# Designing a minibinder against a carbon monoxide dehydrogenase small subunit

The surface that the binder covers on the small subunit of an aerobic-type carbon monoxide dehydrogenase from Oxalobacteraceae is made mostly of loops and helices. It includes an acidic helix, glycine-containing loops with an arginine and accessible backbone, and a hydrophobic patch of leucine, valine and phenylalanine.

Target sequence: MSMTIHPITMHINGKPVGPVPVPEGIMMIDFLHEYLDLTGSRLGCGQGVCRACVVILDKPDGTSEEVRSCITGAHFFEGKKVRTVEGHAQLNEKGEVVALSPIQQKFLEHYSFQCGYCTPGFVNAATVLLEKLKRQPVAKDRLDQAITDGLNDHICRCTGYVRYFEAVKEVALATPGLVKDGK

Starting minibinder, 94 residues: GKFKAKLLKAMEKQLKLNEQLKLVEDPIKKKEPRKAWEKVDFAMHQAMQALMDEAPDDEEAKKDLKKLAEELLKEHGEKLDKFNRIMLEMIRMN

In silico complex, binder last:
Amino acid sequence: MSMTIHPITMHINGKPVGPVPVPEGIMMIDFLHEYLDLTGSRLGCGQGVCRACVVILDKPDGTSEEVRSCITGAHFFEGKKVRTVEGHAQLNEKGEVVALSPIQQKFLEHYSFQCGYCTPGFVNAATVLLEKLKRQPVAKDRLDQAITDGLNDHICRCTGYVRYFEAVKEVALATPGLVKDGK
Amino acid sequence: GKFKAKLLKAMEKQLKLNEQLKLVEDPIKKKEPRKAWEKVDFAMHQAMQALMDEAPDDEEAKKDLKKLAEELLKEHGEKLDKFNRIMLEMIRMN
Repeated sequence: MSMTIHPITMHINGKPVGPVPVPEGIMMIDFLHEYLDLTGSRLGCGQGVCRACVVILDKPDGTSEEVRSCITGAHFFEGKKVRTVEGHAQLNEKGEVVALSPIQQKFLEHYSFQCGYCTPGFVNAATVLLEKLKRQPVAKDRLDQAITDGLNDHICRCTGYVRYFEAVKEVALATPGLVKDGK
Repeated sequence: GKFKAKLLKAMEKQLKLNEQLKLVEDPIKKKEPRKAWEKVDFAMHQAMQALMDEAPDDEEAKKDLKKLAEELLKEHGEKLDKFNRIMLEMIRMN
């Protein structure tokens, strides 16, 4: 068993993390859970299929993508900017929620936010999708397919998928610039 | 009702597992007890989902959920993992 230790440094939810000495080969989800006590990313299948473990990687070109933290090593994230589900709400110093992202607010209104097992992945997937739509708006008649493409790989073990879909659609339609008014 | 009791039982188990995990000095050795934590977390959220399914068209159920979230945050807020605390805060706000 290799005990080679290398420090990693990254930004998580807008804050610098590290240097943290961690073993080579540790998966990102284990780093988040056991070194940082950020347990919001849920380990589902552990094999990259269900996507409950997804985090957001913010790339230098201004785009973002989902990364499955259960099959991606923590050292892959050296020098990178990551968002986890814990970072979408704004908290005061007492830990109280003072502001929600639009998708969190809409998930709450649809009661989609009740299941914590799959919700972290869906919040992140919806966020990546909505940010993509801001850069590349779709015609209104293509919105359902865009949402399906962004969410469909996420496996919902709860009864919430329809509620997640409808919440994302409402946010997309209510957010200027995400959906074209095609004629 | 029965879903509230299941939620509370699962939460107490998770809080005990949180304390056990704090005693493990090597972060890598936390992975195995984390599996038990995850099973309890899933059961907790299934019970919460059942309570939430009653709420959309029932103002008394909404009121009961908000009261439950307030009680759990008051009693356990500092001991909850950050995501579960955020979810309770959101329910309390609603």

Binder helix 2 runs from the target's acidic Asp30 and Glu34, past Arg42, to Tyr111 and Gln114. Binder helix 4 covers the target's Gly40 and Pro120 and the hydrophobic patch around Val97, Leu108 and Phe113.

All structures and binding outcomes here are computational predictions, and none has been measured. Each variant is built on and compared with the reference, meaning the best design up to that point.

## 1. I28M

I28M, in binder helix 2, is predicted to stabilize the complex. Isoleucine touches only the target's Pro23, whereas methionine also reaches Ile26 and Tyr35. The longer, flexible side chain probably fits this nonpolar spot well enough to outweigh the loss of hydrogen bonds from binder His45 and Asn84 to the target's Gly116 backbone and Arg42, respectively. This variant becomes the reference.

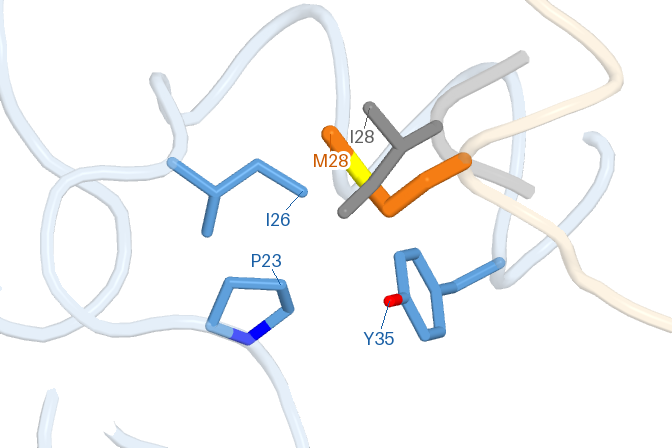
I28M, with the old side chain in gray, the new one in orange, and target residues Pro23, Ile26 and Tyr35 in blue. These views use one predicted model apiece and draw its polar contacts as dashes; the text follows the consensus of the predictions, so the two can differ.

## 2. K82E

K82E, in helix 4, is predicted to weaken binding. Both side chains lie against the target's Glu86, so the mutation puts one acid beside another, a plausible source of the penalty. Elsewhere, binder Lys30 gains a salt bridge to target Asp37, and binder Pro27 leaves target Glu34. The reference keeps its lysine.

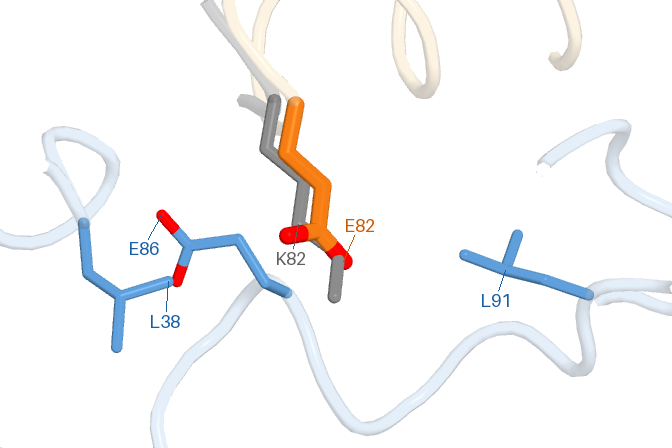
K82E with target residues Leu38, Glu86 and Leu91.

## 3. F83R

The neighboring mutation F83R is computed to be unfavorable. The phenylalanine ring sits among the target's Gly40, Arg42, Val85, Glu86 and Pro120. Arginine still meets Gly40 and Pro120 and hydrogen-bonds to the backbone of target Cys115, but it brings a positive charge close to Arg42. Repulsion and poorer packing likely cost more than the new bond returns, and the mutation is dropped.

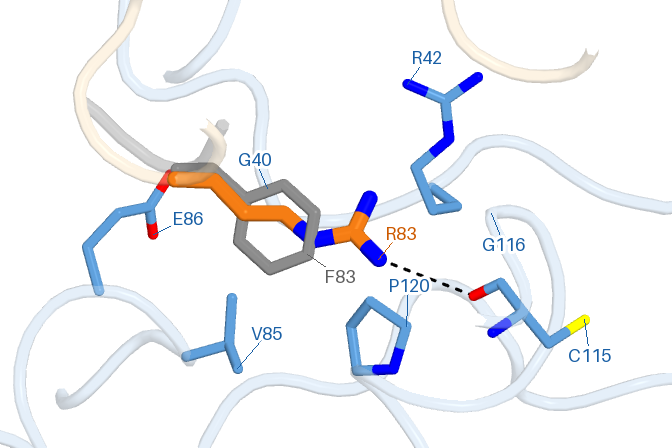
F83R among target residues Gly40, Arg42, Val85, Glu86, Cys115 and Pro120.

## 4. M90K

M90K, farther along helix 4, is predicted to be severely damaging. Methionine nestles against the target's Leu100, Gln104, Leu108 and Phe113. With lysine, the binder cannot be placed reliably on the target, so there are no new contacts to examine. The likely cause is the cost of burying a charge in a largely hydrophobic patch. Methionine stays.

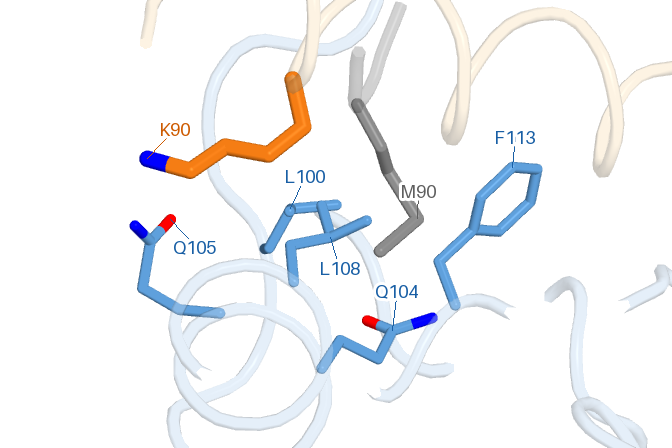
M90K with target residues Leu100, Gln104, Leu108 and Phe113.

## 5. K62R

In helix 3, K62R is predicted to be tolerated, with no clear gain. Lysine only grazes the target's Tyr111 in the reference, while arginine rests more fully against it, and binder His45 picks up target Cys115. The charge is conserved, and the extra contact appears to be worth little. The reference is unchanged.

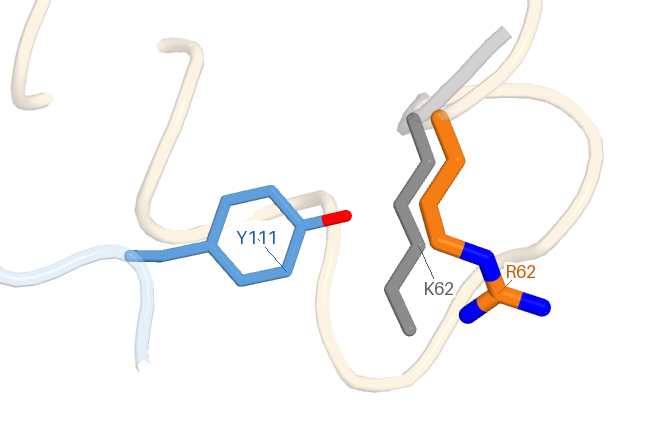
K62R beside target Tyr111.

## 6. L65A

L65A, also in helix 3, is predicted to destabilize the complex greatly. Leucine makes only a glancing contact with target Tyr111 and alanine has no persistent one, a difference too small to explain the result. Contacts shift elsewhere, with binder Met52 losing target Phe113 and binder Phe83 losing target Glu86. The leucine may therefore help hold the binder's helices in position, and it is retained.

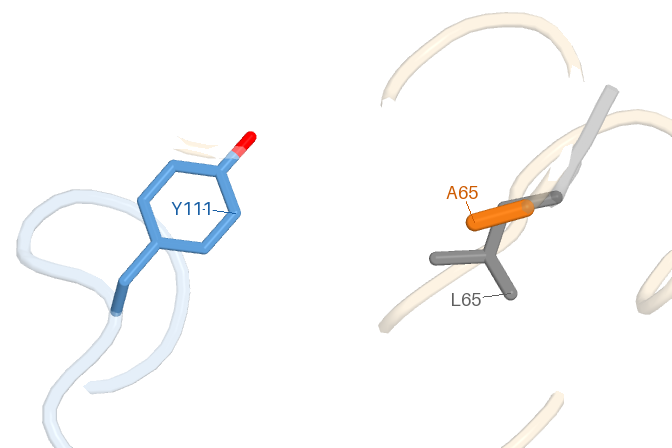
L65A near target Tyr111.

## 7. R34T

With R34T in helix 2, the design is predicted to bind much more weakly. The binder's arginine forms a salt bridge with target Glu34 and a hydrogen bond to the backbone of target His33. Threonine touches both residues but makes neither interaction. New salt bridges from binder Lys30 and Lys31 do not compensate, which suggests that a long cationic side chain matters at this particular position. The variant is set aside.

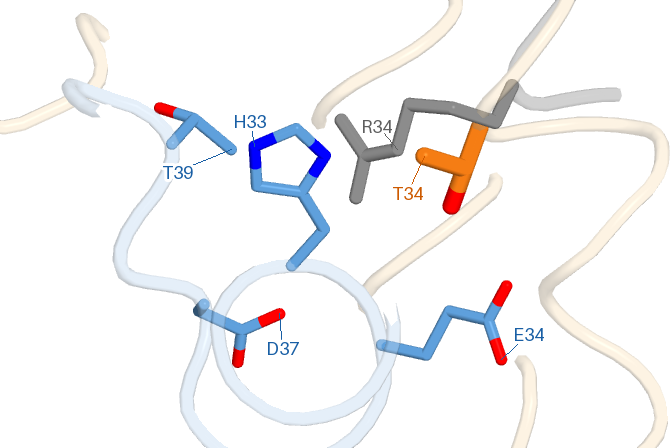
R34T with target residues His33, Glu34, Asp37 and Thr39.

## 8. E38F and F83Y

Together, E38F in helix 2 and F83Y in helix 4 are predicted to strengthen binding. Binder Glu38 offers only a backbone hydrogen bond to target Tyr117, whereas phenylalanine lies against the target's His33, Thr39 and Arg42. Binder Tyr83 keeps the same partners as the ring it replaces. Binder Phe42 also gains target Gly116, although binder Lys30 and His45 lose hydrogen bonds.

The added aromatic packing at position 38 is a plausible explanation, but neither mutation is tested alone, so the credit belongs to the pair. Both join I28M in the new reference.

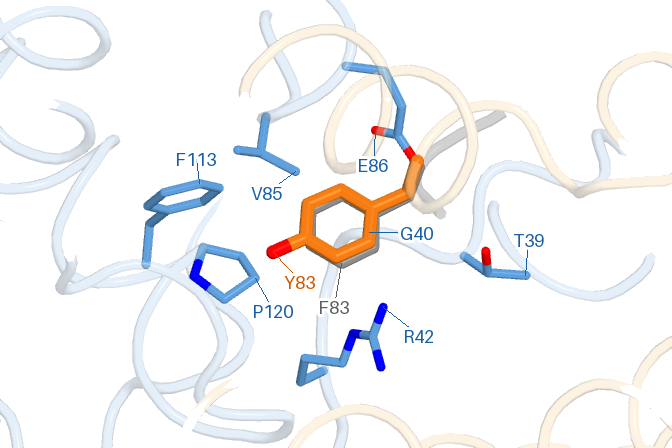
F83Y among target residues Gly40, Arg42, Val85, Glu86 and Pro120.

## 9. Q49E

Q49E, in helix 2, is computed to be neutral. Glutamine hydrogen-bonds to the backbone of the target's Tyr111 and Gln114. Glutamate, which lacks the amide donor, merely brushes target Gln114, Cys115 and Cys158. Either those bonds add little, or a new contact between binder Met87 and target Gln114 offsets their loss. The reference keeps glutamine.

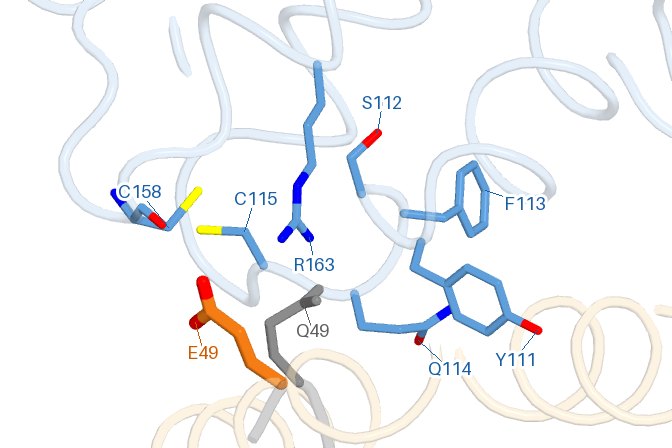
Q49E with target residues Tyr111, Gln114, Cys115 and Cys158.

## 10. P56K

P56K, in the loop after helix 2, is predicted to leave binding about the same. Lysine maintains proline's contact with target Tyr111 but approaches the positive charge of target Arg163, and binder Ala55 slips off Tyr111. A flexible side chain in a loop can probably accommodate such a neighbor cheaply. The mutation is not carried forward.

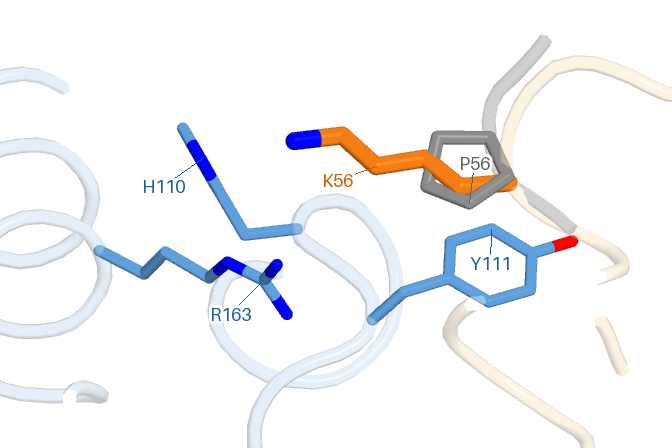
P56K with target residues His110, Tyr111 and Arg163.

## 11. P56K and K82E

Combining P56K with K82E is predicted to be tolerated, without improving on the reference. Binder Lys56 again sits near target Arg163, this time without touching Tyr111, and binder Glu82 stays against target Glu86.

K82E alone is unfavorable in variant 2, but the background now differs. In the current reference, binder Lys82 lies near target Lys15, so reversing its charge may trade one repulsion for another. An influence of P56K cannot be excluded. Neither mutation is adopted.

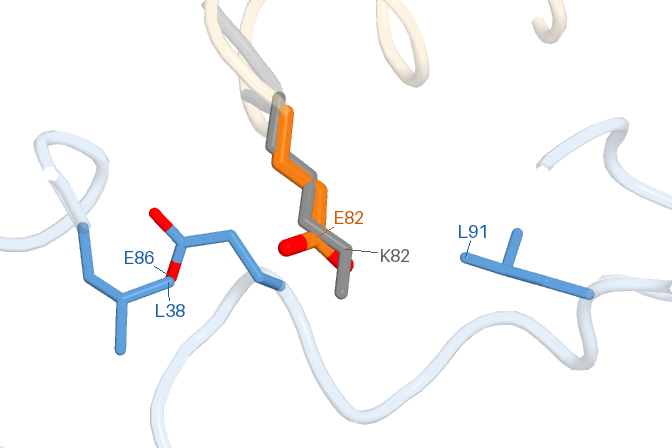
K82E in the double variant, with target residues Leu38, Glu86 and Leu91.

## 12. L80F

L80F, in the loop before helix 4, is computed to be strongly unfavorable. Neither side chain has a lasting contact with the target, so direct interactions do not explain the outcome. Some contacts form elsewhere, but binder Pro27, Met28 and Lys31 lose their packing with target Glu34, Tyr35 and Asp30, respectively. The bulkier ring may disturb the binder's own fold and change how it sits. Leucine remains.

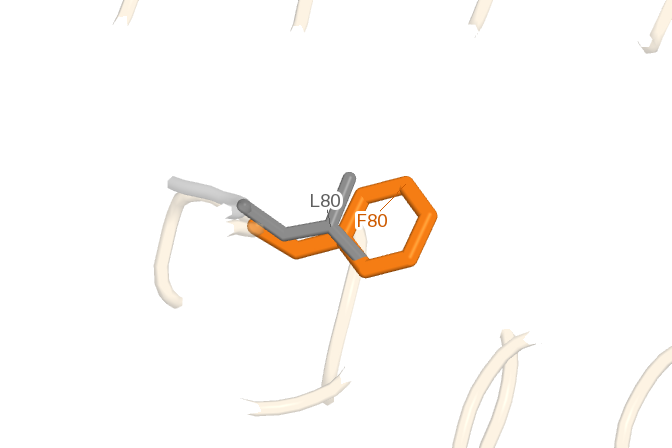
L80F, with no target residue near enough to be drawn.

## 13. K31R

K31R, in helix 2, is predicted to neither strengthen nor weaken binding appreciably. Arginine preserves lysine's salt bridge to target Asp30 and adds another to Glu34. Meanwhile, binder Pro27 and Arg34 lose packing with that same glutamate, and binder Met28 leaves target Tyr35. The gains and losses appear to cancel, and the reference stands.

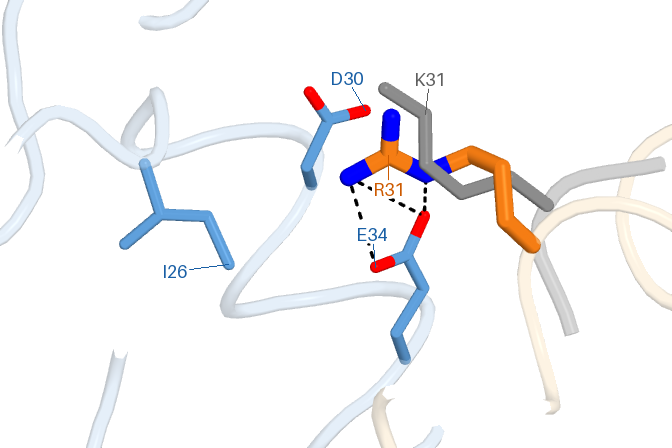
K31R with target residues Ile26, Asp30 and Glu34.

## 14. K31R and P56K

The pairing of K31R and P56K is computed to be neutral as well. Binder Arg31 again bridges to target Asp30 and Glu34, with the same losses nearby, while binder Lys56 takes over proline's contact with target Tyr111. These individually tolerated mutations show no sign of cooperating, and neither is kept.

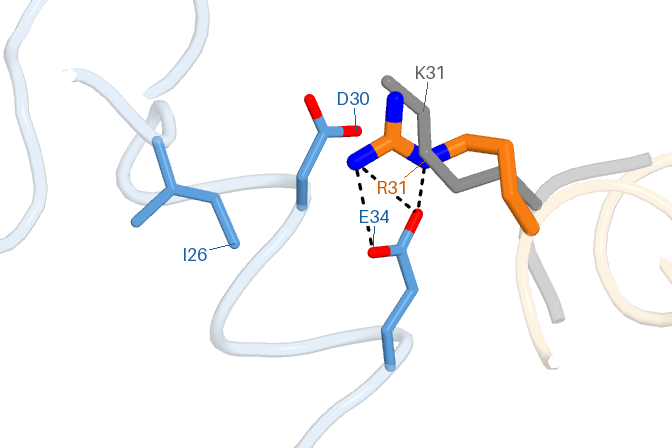
K31R in the double variant, with target residues Ile26, Asp30 and Glu34.

## 15. F42L

F42L, in the middle of helix 2, is predicted to be tolerated, with essentially no change. Leucine covers target Gly116 just as phenylalanine does, suggesting that this contact does not require an aromatic ring. Binder Lys30 gains a hydrogen bond to the backbone of target Glu34, and binder Met87 reaches target Gln114, without evident benefit. The reference retains phenylalanine.

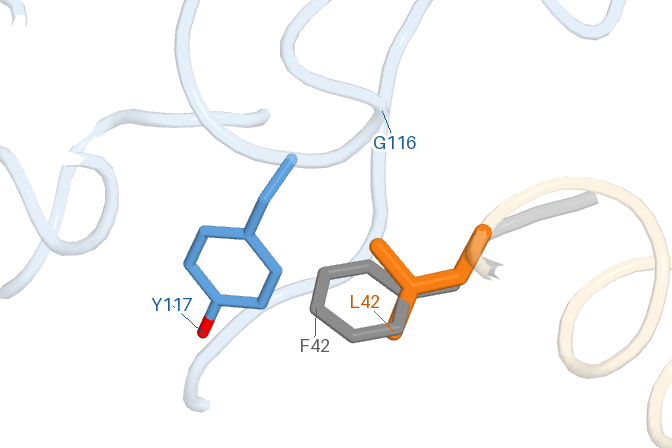
F42L beside target residues Gly116 and Tyr117.

## 16. F38W and F42Y

A variant carrying F38W and F42Y is predicted to bind about as tightly as the reference. Tryptophan meets the same target residues as phenylalanine: His33, Thr39 and Arg42. Binder Tyr42 no longer holds onto target Gly116, and binder His45 and Gln49 lose hydrogen bonds. Position 38 seems to have room for a larger ring, although opposing effects of the two mutations could be hidden. Neither is taken up.

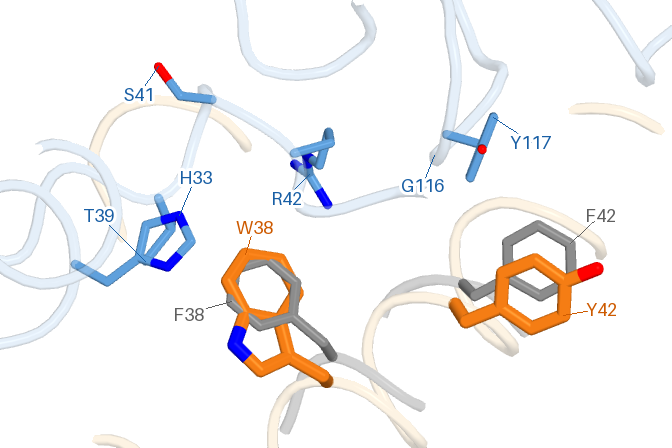
F38W and F42Y with target residues His33, Thr39, Arg42, Gly116 and Tyr117.

## 17. Y83N

Y83N is predicted to destabilize the complex. Tyrosine spans the target's Gly40, Arg42, Val85, Glu86 and Pro120, while the small, polar asparagine reaches only Gly40. Taken with F83R, this suggests that the site rewards an aromatic ring that fills it more than it rewards hydrogen-bonding groups. Tyrosine is retained.

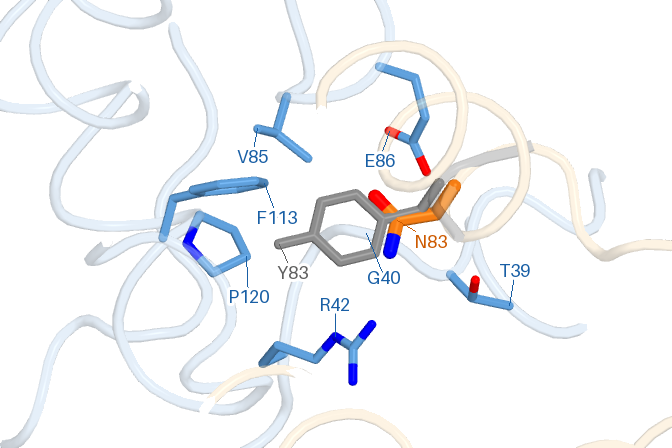
Y83N among target residues Gly40, Arg42, Val85, Glu86 and Pro120.

## The resulting design

The best design is variant 8, which carries I28M, E38F and F83Y. It is predicted to bind much more tightly than the starting design, and its interface is modelled with confidence.

Final sequence: GKFKAKLLKAMEKQLKLNEQLKLVEDPMKKKEPRKAWFKVDFAMHQAMQALMDEAPDDEEAKKDLKKLAEELLKEHGEKLDKYNRIMLEMIRMN

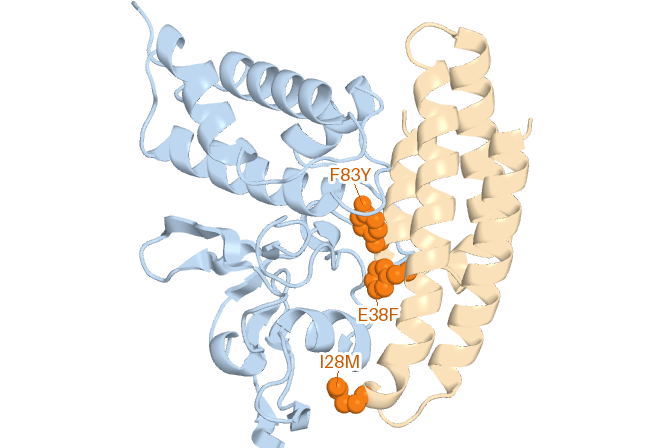
The whole final complex, with the target in pale blue, the binder in pale orange, and the side chains changed by I28M, E38F and F83Y as orange spheres.

## What this target wants from a binder

The predictions favor an interface carried by binder positions 34, 83 and 90. They point to arginine at 34 to pair with target Glu34, an aromatic ring at 83 against target Gly40, Arg42 and Pro120, and a hydrophobic side chain such as methionine at 90 against target Leu100, Leu108 and Phe113. They also favor methionine at 28, reaching target Ile26 and Tyr35. An aromatic residue at 38 fits over target His33, Thr39 and Arg42, though its benefit is seen only together with F83Y.

Binder positions 31, 42, 49, 56 and 62 accept the substitutions tried without predicted gain, even where a salt bridge is added. Lysine is the safer choice at 82, since glutamate is unfavorable in one setting and merely tolerated in another.

The predictions argue against a positive charge at binder positions 83 or 90, and against a short polar side chain at 34 or 83. They also favor leaving binder Leu65 and Leu80 in place: these make little or no contact with the target, yet shrinking the first or enlarging the second is predicted to weaken binding greatly.